# A minibinder against a bacterial ester cyclase

The target is a bacterial ester cyclase, and the binder is a 72-residue, four-helix miniprotein. Every structure and binding outcome here comes from a model, and none is a measurement.

Target sequence: MSRDNATIVRQFVDDVITQGNIEAAGKYIWEDVVEQVPLPGQGPGLEGLKDILRAMRTGFPDIVFSIQEQITEHDKVASRFEWTGTHNGEFLGIPATGRPVRVWGIVIDRLEEGRIKDTRIIMDTMSLMGQLGVLPPPPTP

Starting design: SALEEVQKAFKKMIDDALKIYKKNGNKLTDDDLLKVYKKMLKEPGAGVKKAAKFVYDFIKSNDALSFIKQYE

The predicted pose of the binder on its target:
């Protein structure tokens, strides 16, 4: 049996995140979606999520968001992902560094009637900041 | 530059948080981190304030104690 929820999530990440059709996000996500782990400054609902996606594409215009594996259980889809990009625009106040980045993470989406209703995400933001060169080096003995 | 200001803000806030951590017997509370952030806001310049807010939000989001201990 096709797992429509997992397919919907894959279509969302490709259409909206990688291809950049951010204004189409409502096709995959409810307006009142709840982000359980918001980024700092992320507003509520679909518009807040779209703002984050716009910020990512501004900083990384060549972003590719790749789902590496998925596990489904009832109304939830867990996706292990990796995204790549080149820091060629301002991102979170950090001007372009020209550096390539590769960031992995896991997101769990709960869908209602074929659209994401709540989500929680963790990604390696420490590695991201390190790859961008903004973190001080760790101390040496 | 804005990049250099972020780099400086990370270093300064980590250093200040570590001082409090060590002085308080290896403890760092949310209030301690807020005090470090507020100290940064006293520095002149709109760019400094923007960098300080970014750094504060990042550290707080990543479990501040765990984060600053990497620089111990």
């Amino acid at each position: 049996m096709s797992r429509d929820n997992a397919t919907i999530v894959r279509q969302f990440v490709d259409d909206v995140i990688t291809q950049g059709n951010i204004e189409a996000a409502g096709k995959y996500i409810w307006e009142d979606v709840v982000e359980q782990v918001p980024l700092p400054g992320q507003g509520p609902g679909l518009e807040g999520l779209k703002d984050i996606l716009r910020a990512m594409r501004t900083g990384f215009p060549d972003i590719v968001f790749s789902i590496q594996e998925q596990i489904t259980e009832h109304d939830k889809v867990a996706s292990r992902f990796e995204w790549t990009g080149t820091h060629n625009g301002e991102f979170l106040g950090i001007p372009a560094t020209g550096r390539p980045v590769r960031v992995w993470g896991i997101v769990i989406d709960r869908l209602e009637e074929g659209r994401i209703k709540d989500t929680r995400i963790i990604m390696d933001t420490m590695s991201l900041m390190g790859q961008l060169g903004v973190l001080p080096p760790p101390p040496t003995p | 530059s804005a990049l250099e200001e972020v780099q400086k803000a990370f270093k300064k806030m980590i250093d200040d948080a570590l001082k409090i951590y060590k002085k308080n017997g290896n403890k760092l509370t949310d209030d301690d981190l807020l005090k470090v952030y507020k100290k940064m806001l006293k520095e002149p310049g709109a760019g400094v304030k923007k960098a300080a807010k970014f750094v504060y939000d990042f550290i707080k989001s990543n479990d501040a104690l765990s984060f600053i201990k990497q620089y111990e």

The binder sits against a target helix (Thr125 to Leu132), the proline-rich tail that follows (Gly133 to Pro139) and a neighbouring loop (Leu92 to Thr97). On binder helix 1, Ala2 touches target Pro95, Gln7 hydrogen-bonds to the Gly133 backbone, and Phe10 and Ile14 lie on the tail. On helix 3, Phe54 bridges the target's loop and helix, Asp57 meets target Pro40, and Phe58 and Asn62 face the target helix. On helix 4, Phe67 contacts target Met126 and Leu135, while Tyr71 follows the tail prolines and hydrogen-bonds to the Pro136 backbone.

All mutations are in the binder. Each candidate is built from, and compared with, the best design so far, called the reference.

## Helices 3 and 4 at the target's helix and tail

What Q70I produces is tighter predicted binding. On helix 4, Gln70 only grazes target Met126, Pro138 and Pro139, and Ile70 does the same. A nonpolar side chain may suit these neighbours better, but the contacts show no clear cause. Q70I is carried forward.

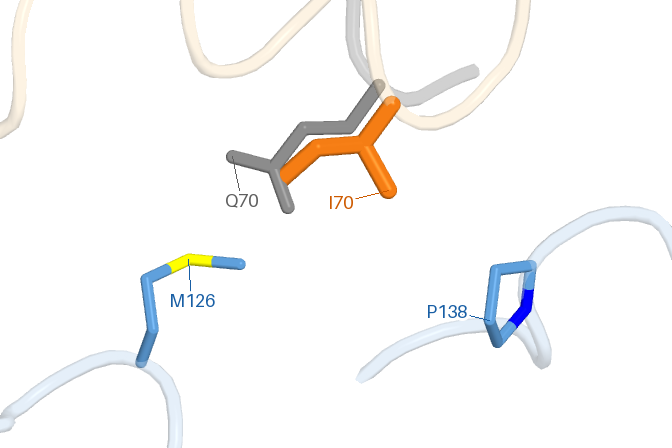
Q70I beside target Met126 and Pro138, with the old side chain gray, the new one orange and target residues blue. Each close-up shows one of several predicted models, with close polar atoms joined by dashes; only those that persist from model to model count as bonds in the text.

Binding-wise, the F67V/E72Q variant is predicted to be severely impaired. In the reference, Phe67 rests on target Met126 and Leu135, and the terminal Glu72 brushes Pro139. The variant cannot be placed reliably on the target, and neither mutation can be singled out. The pair is dropped.

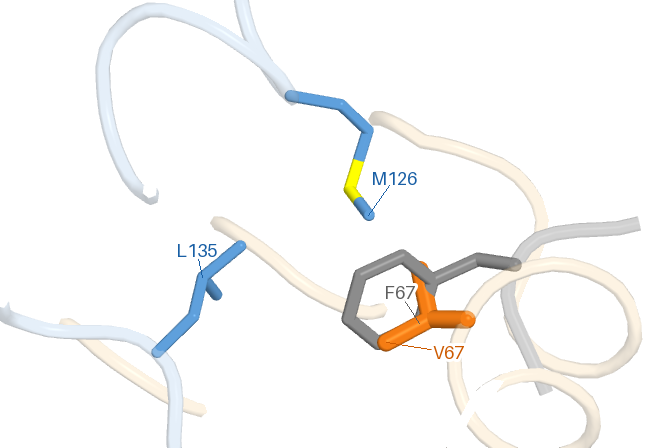
F67V with target Met126 and Leu135.

Here's the takeaway for A17G/N62Q: predicted binding improves. Position 17, on helix 1, stays clear of the target. Gln62 retains the hydrogen bond that Asn62 makes to target Thr125 and also packs against Met126. Its extra methylene plausibly supplies that reach, though its effect is not isolated. Both mutations join the reference.

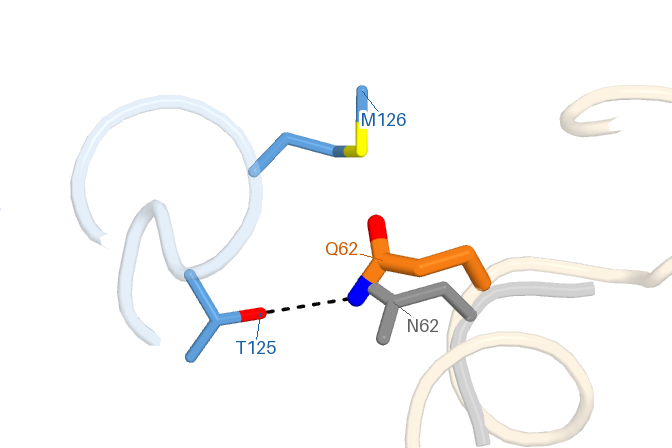
N62Q with target Thr125 and Met126.

Introducing F10L/F58Q sharply decreases predicted affinity. Phe10 covers target Val134, Leu135 and Pro136, and Phe58 covers Thr125, Met126 and Met129. With a smaller side chain at 10 and a polar one at 58, no convincing complex emerges, probably because hydrophobic packing is lost. The reference stands.

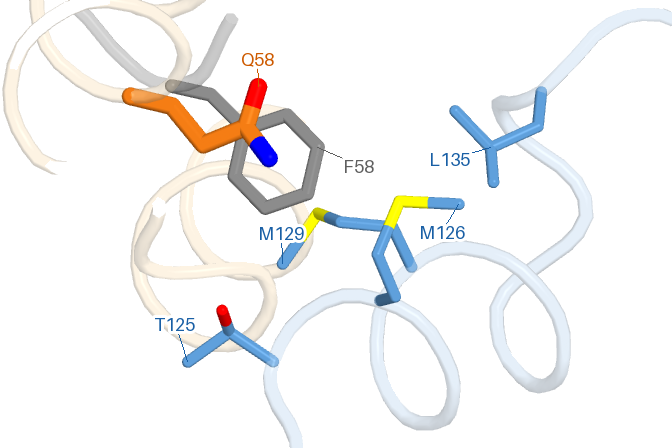
F58Q, with the variant laid onto the earlier design's pose, near target Thr125, Met126, Met129 and Leu135.

F58L is likely very detrimental to binding. Leucine keeps the position nonpolar, yet the binder again has no dependable placement. The inference is that target Thr125, Met126 and Met129 need the broad face of a ring, a common partner for methionine. Phe58 stays.

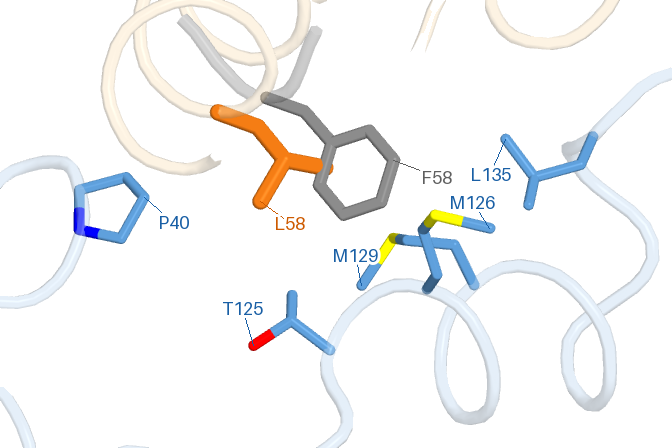
F58L with target Pro40, Thr125, Met126, Met129 and Leu135.

## Helix 1 and the supporting scaffold

What E5D/V6I/L41I produces is stronger modelled binding. Positions 5 and 41 make no lasting target contact, before or after. Val6 touches target Val134, whereas the longer Ile6 also reaches Ile94, linking tail and loop. That may explain the gain, although the mutations are only tested together. All three are adopted.

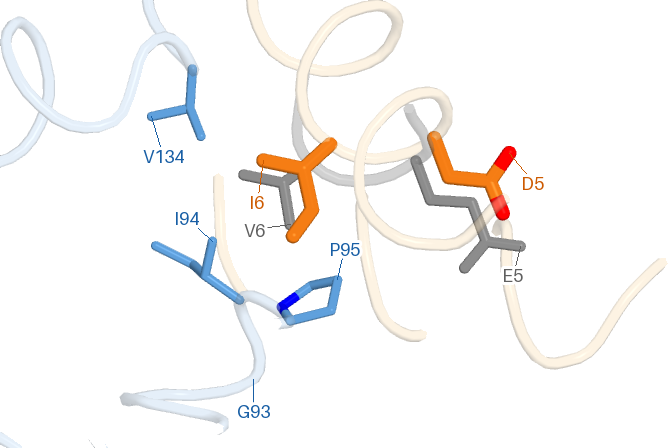
V6I and E5D near target Gly93, Ile94, Pro95 and Val134.

Binding-wise, F10M is predicted to be heavily impaired. Phe10 now lies on target Val134 and Leu135, and with methionine there the binding pose becomes uncertain. A flexible chain seems a poor substitute for a rigid ring on this stretch of tail. Phe10 is retained.

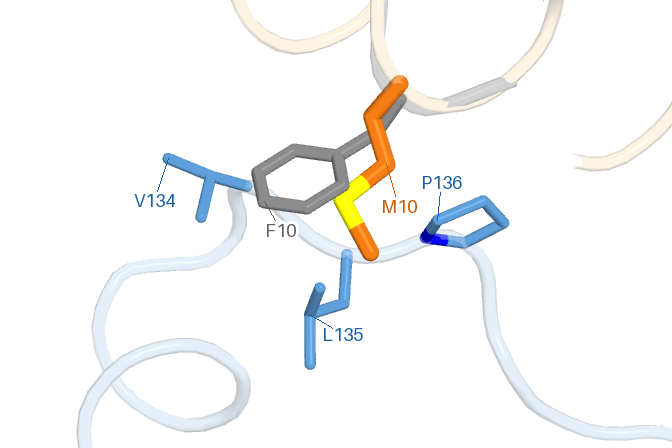
F10M, with the variant laid onto the earlier design's pose, near target Val134, Leu135 and Pro136.

The takeaway for I20V/N26G/F67V is that predicted binding holds about steady. Positions 20 and 26 remain off the interface. Val67 keeps the contact with target Met126 but gives up Leu135, so the ring at 67 appears dispensable in this setting. The reference is unchanged.

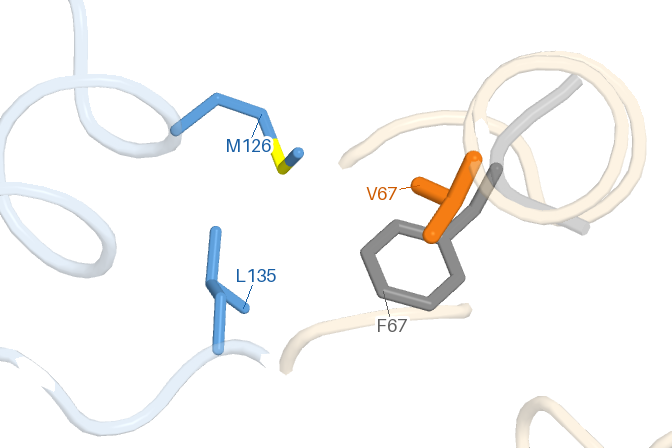
F67V beside target Met126 and Leu135.

Introducing K11R lowers predicted affinity. Lys11 skims target Pro136, and Arg11 packs against it, but binder Gln62 loses its contact with Met126. The bulkier arginine may shift how the binder sits, trading one contact for another. Lys11 stays.

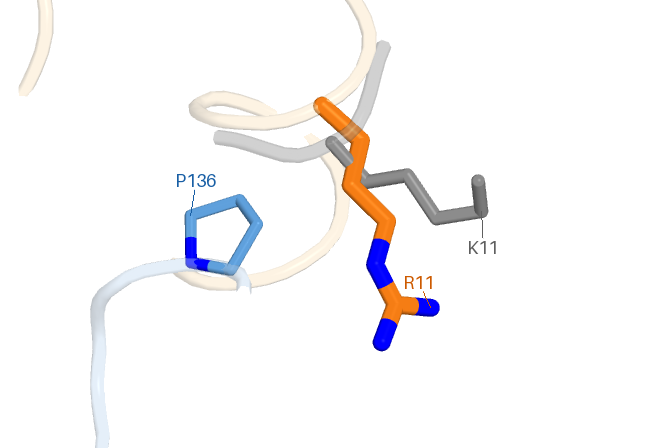
K11R with target Pro136.

L28I/V55A is likely beneficial for binding. Neither loop position 28 nor position 55 on helix 3 holds a target contact in either design, so the interface offers no explanation. A change in the binder's own packing is possible. Both mutations are kept.

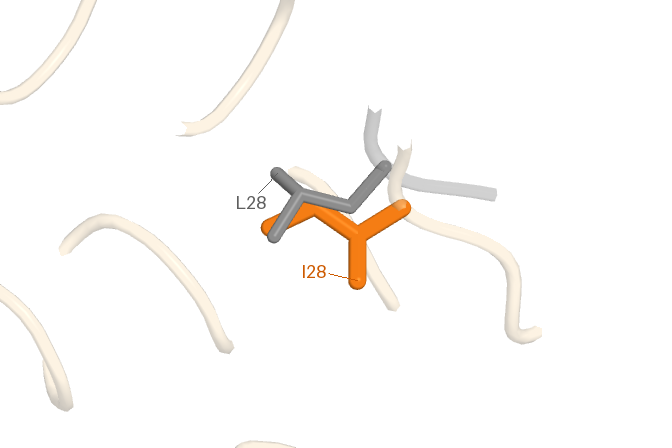
L28I, with no target residue close enough to draw.

What L3F/K8L/I20V/F67V produces is tighter computed binding. Leu3 touches target Pro95 and Thr97, and the larger Phe3 extends to Ile94, Gly133 and Val134 as well. Positions 8 and 20 stay off the target, while Val67 loses Leu135 and only brushes Met126. The wider coverage by Phe3 may help, but the gain belongs to the whole set, which enters the reference.

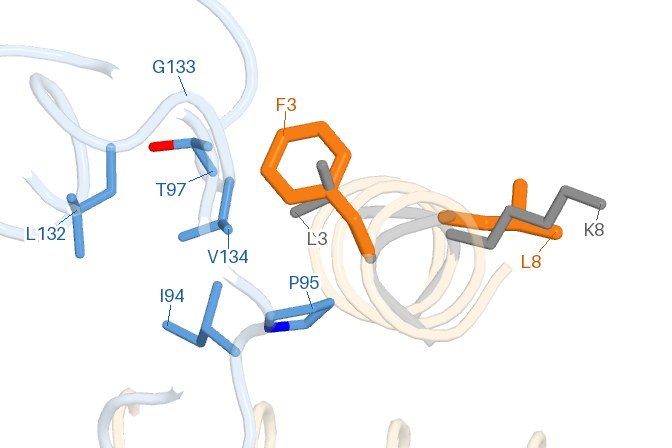
L3F and K8L near target Ile94, Pro95, Thr97, Leu132, Gly133 and Val134.

## The binder's ends, loops and helix 2

Binding-wise, E72Q is predicted to be essentially unchanged. Glutamate and glutamine both graze target Pro139, so this side chain's charge seems unimportant. Since F67V also appears in tolerated candidates, the earlier loss with F67V/E72Q may depend on that pairing or that reference. Glu72 stays.

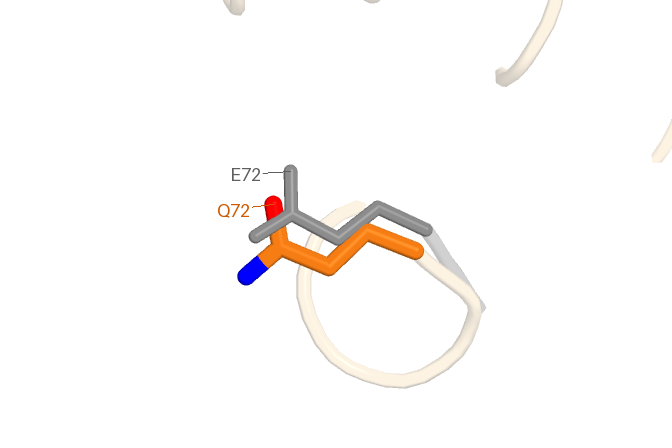
E72Q, with no target residue near enough to show.

Here's the takeaway for F3W: predicted binding deteriorates. Trp3 keeps every target partner of Phe3 and adds a hydrogen bond to the Leu132 backbone. The contacts do not explain the decline, though the larger ring may fit less comfortably. Phe3 is retained.

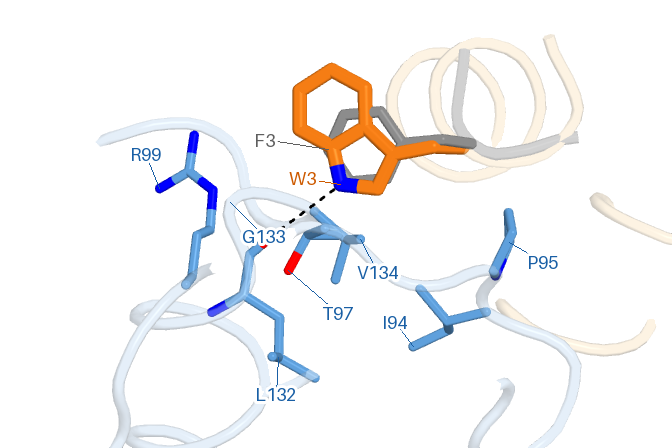
F3W with target Ile94, Pro95, Thr97, Arg99, Leu132, Gly133 and Val134.

Introducing N26G/Y37K greatly reduces predicted affinity. Neither Asn26 nor Tyr37 engages the target, yet the variant finds no reliable pose. N26G appeared earlier in a neutral candidate, so suspicion falls on Y37K, which may remove a ring that supports helix 2. Neither is kept.

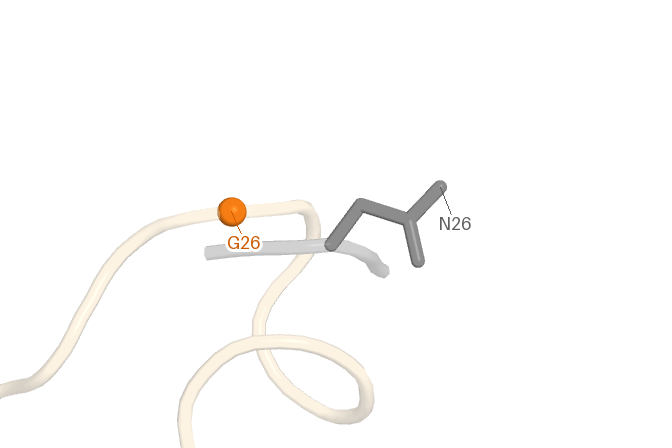
N26G, with the variant laid onto the earlier design's pose and no target residue within drawing range.

E43K/E72Q is likely neutral for binding. The charge reversal at loop position 43 lies off the interface, and Gln72 brushes target Pro139 just as Glu72 does. The reference stands.

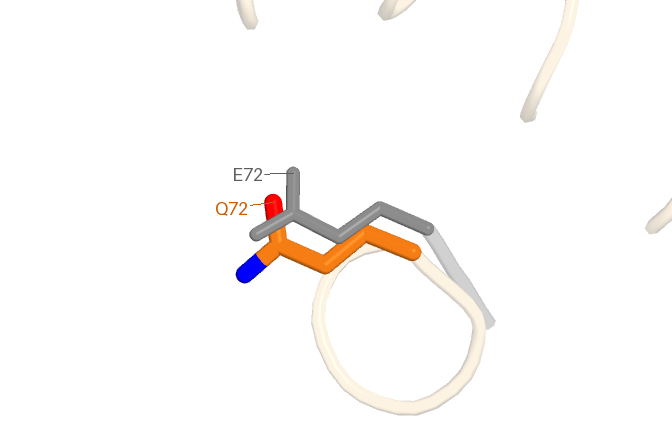
E72Q, with no target residue close enough to appear.

What K11R/Y37K/K38D produces is much weaker predicted binding. Lys11 grazes target Pro136, and Arg11 grazes Pro137 too, while positions 37 and 38 stay away from the target. These small differences hardly account for the loss. K11R was unfavorable alone, and Y37K again accompanies a large drop, but the shares cannot be separated. The set is dropped.

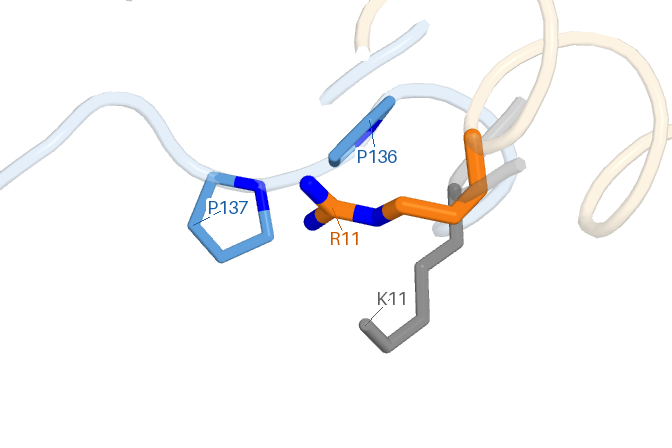
K11R with target Pro136 and Pro137.

## The hydrophobic face of helices 1 and 3

Binding-wise, I6P/F10E/F54E/F58L is predicted to be drastically impaired, with no trustworthy pose. In the reference, Ile6 and Phe10 hold the target's tail, Phe54 packs on Leu92, Ile94 and Met129, and Phe58 covers the target helix. Proline probably disrupts helix 1, the glutamates would bring charge to a nonpolar surface, and F58L caused a large loss by itself. None is adopted.

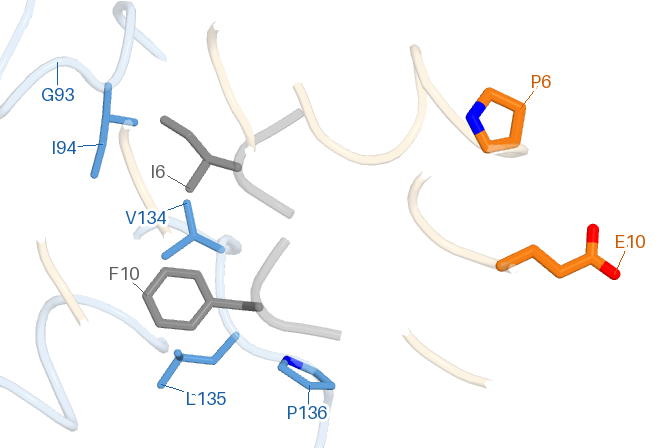
F10E and I6P, with the variant laid onto the earlier design's pose, near target Gly93, Ile94, Val134, Leu135 and Pro136.

The takeaway for F58W is that modelled binding deteriorates. Trp58 keeps target Thr125, Met126 and Met129 and adds Leu135. Binder Ile70 now packs on Met126, but Gln62 no longer does. The larger ring preserves a pose, as leucine did not, yet seems to rearrange its neighbours unfavorably. Phe58 stays.

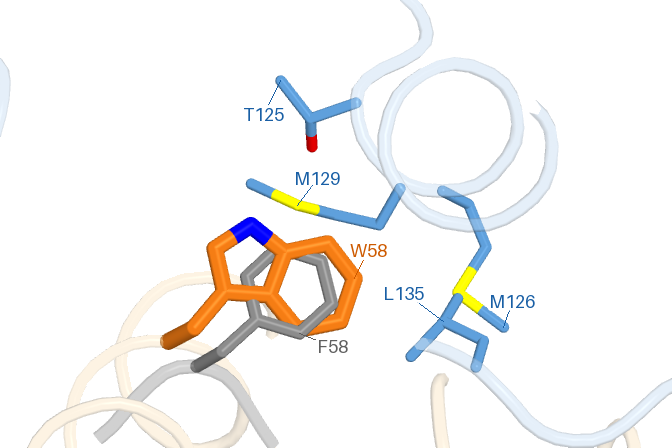
F58W with target Thr125, Met126, Met129 and Leu135.

Introducing F3L/E4K leaves predicted affinity about the same. Leu3 retreats to target Pro95 and Thr97, and position 4 remains off the interface. Binder Gln7 also stops packing on Val134, and Phe54 on Met129. Unless Lys4 compensates, the extra reach of Phe3 matters less than its contacts suggest. The reference is kept.

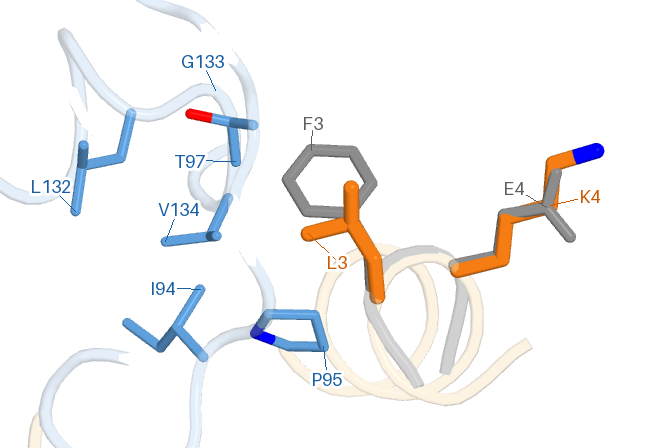
F3L and E4K near target Ile94, Pro95, Thr97, Leu132, Gly133 and Val134.

## What this target wants

The best design carries L3F/E5D/V6I/K8L/A17G/I20V/L28I/L41I/V55A/N62Q/F67V/Q70I. It is predicted to bind far better than the start, with a confidently modelled interface.

Final design: SAFEDIQLAFKKMIDDGLKVYKKNGNKITDDDLLKVYKKMIKEPGAGVKKAAKFAYDFIKSQDALSVIKIYE

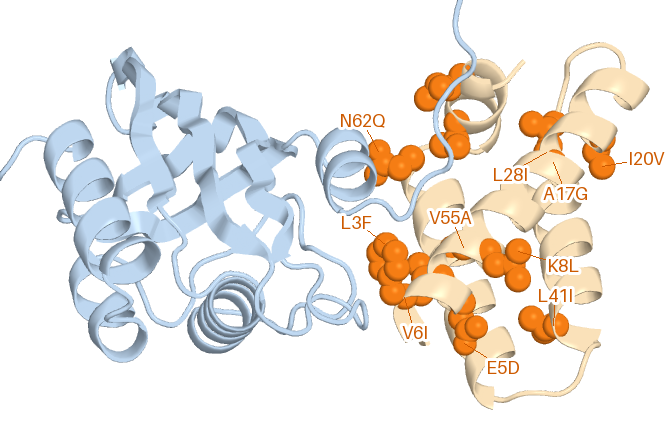
The whole final complex, with the target pale blue, the binder pale orange and side chains that differ from the start as orange spheres.

The predictions favor a mostly nonpolar face spanning the target's loop, helix and tail. The clearest preferences are for phenylalanine at binder position 10, on target Val134 and Leu135, and at 58, on Thr125, Met126 and Met129. Phe54 and Ile6 fill out that face, though neither is tested alone. Position 3 accommodates phenylalanine or leucine, and isoleucine is favored over glutamine at 70.

The modelled hydrogen bonds run from binder Gln7 to the target's Gly133 backbone, from Gln62 to Thr125, and from Tyr71 to the Pro136 backbone. Gln7 and Tyr71 are never varied, so their importance is inferred from contacts alone.

The predictions disfavor nonaromatic or charged side chains at 10 and 58, tryptophan at 3 or 58, and arginine at 11. Those last substitutions all add contacts yet weaken predicted binding, so fit appears to count for more than coverage. Tyr37 seems worth preserving as well, even though it makes no steady contact with the target.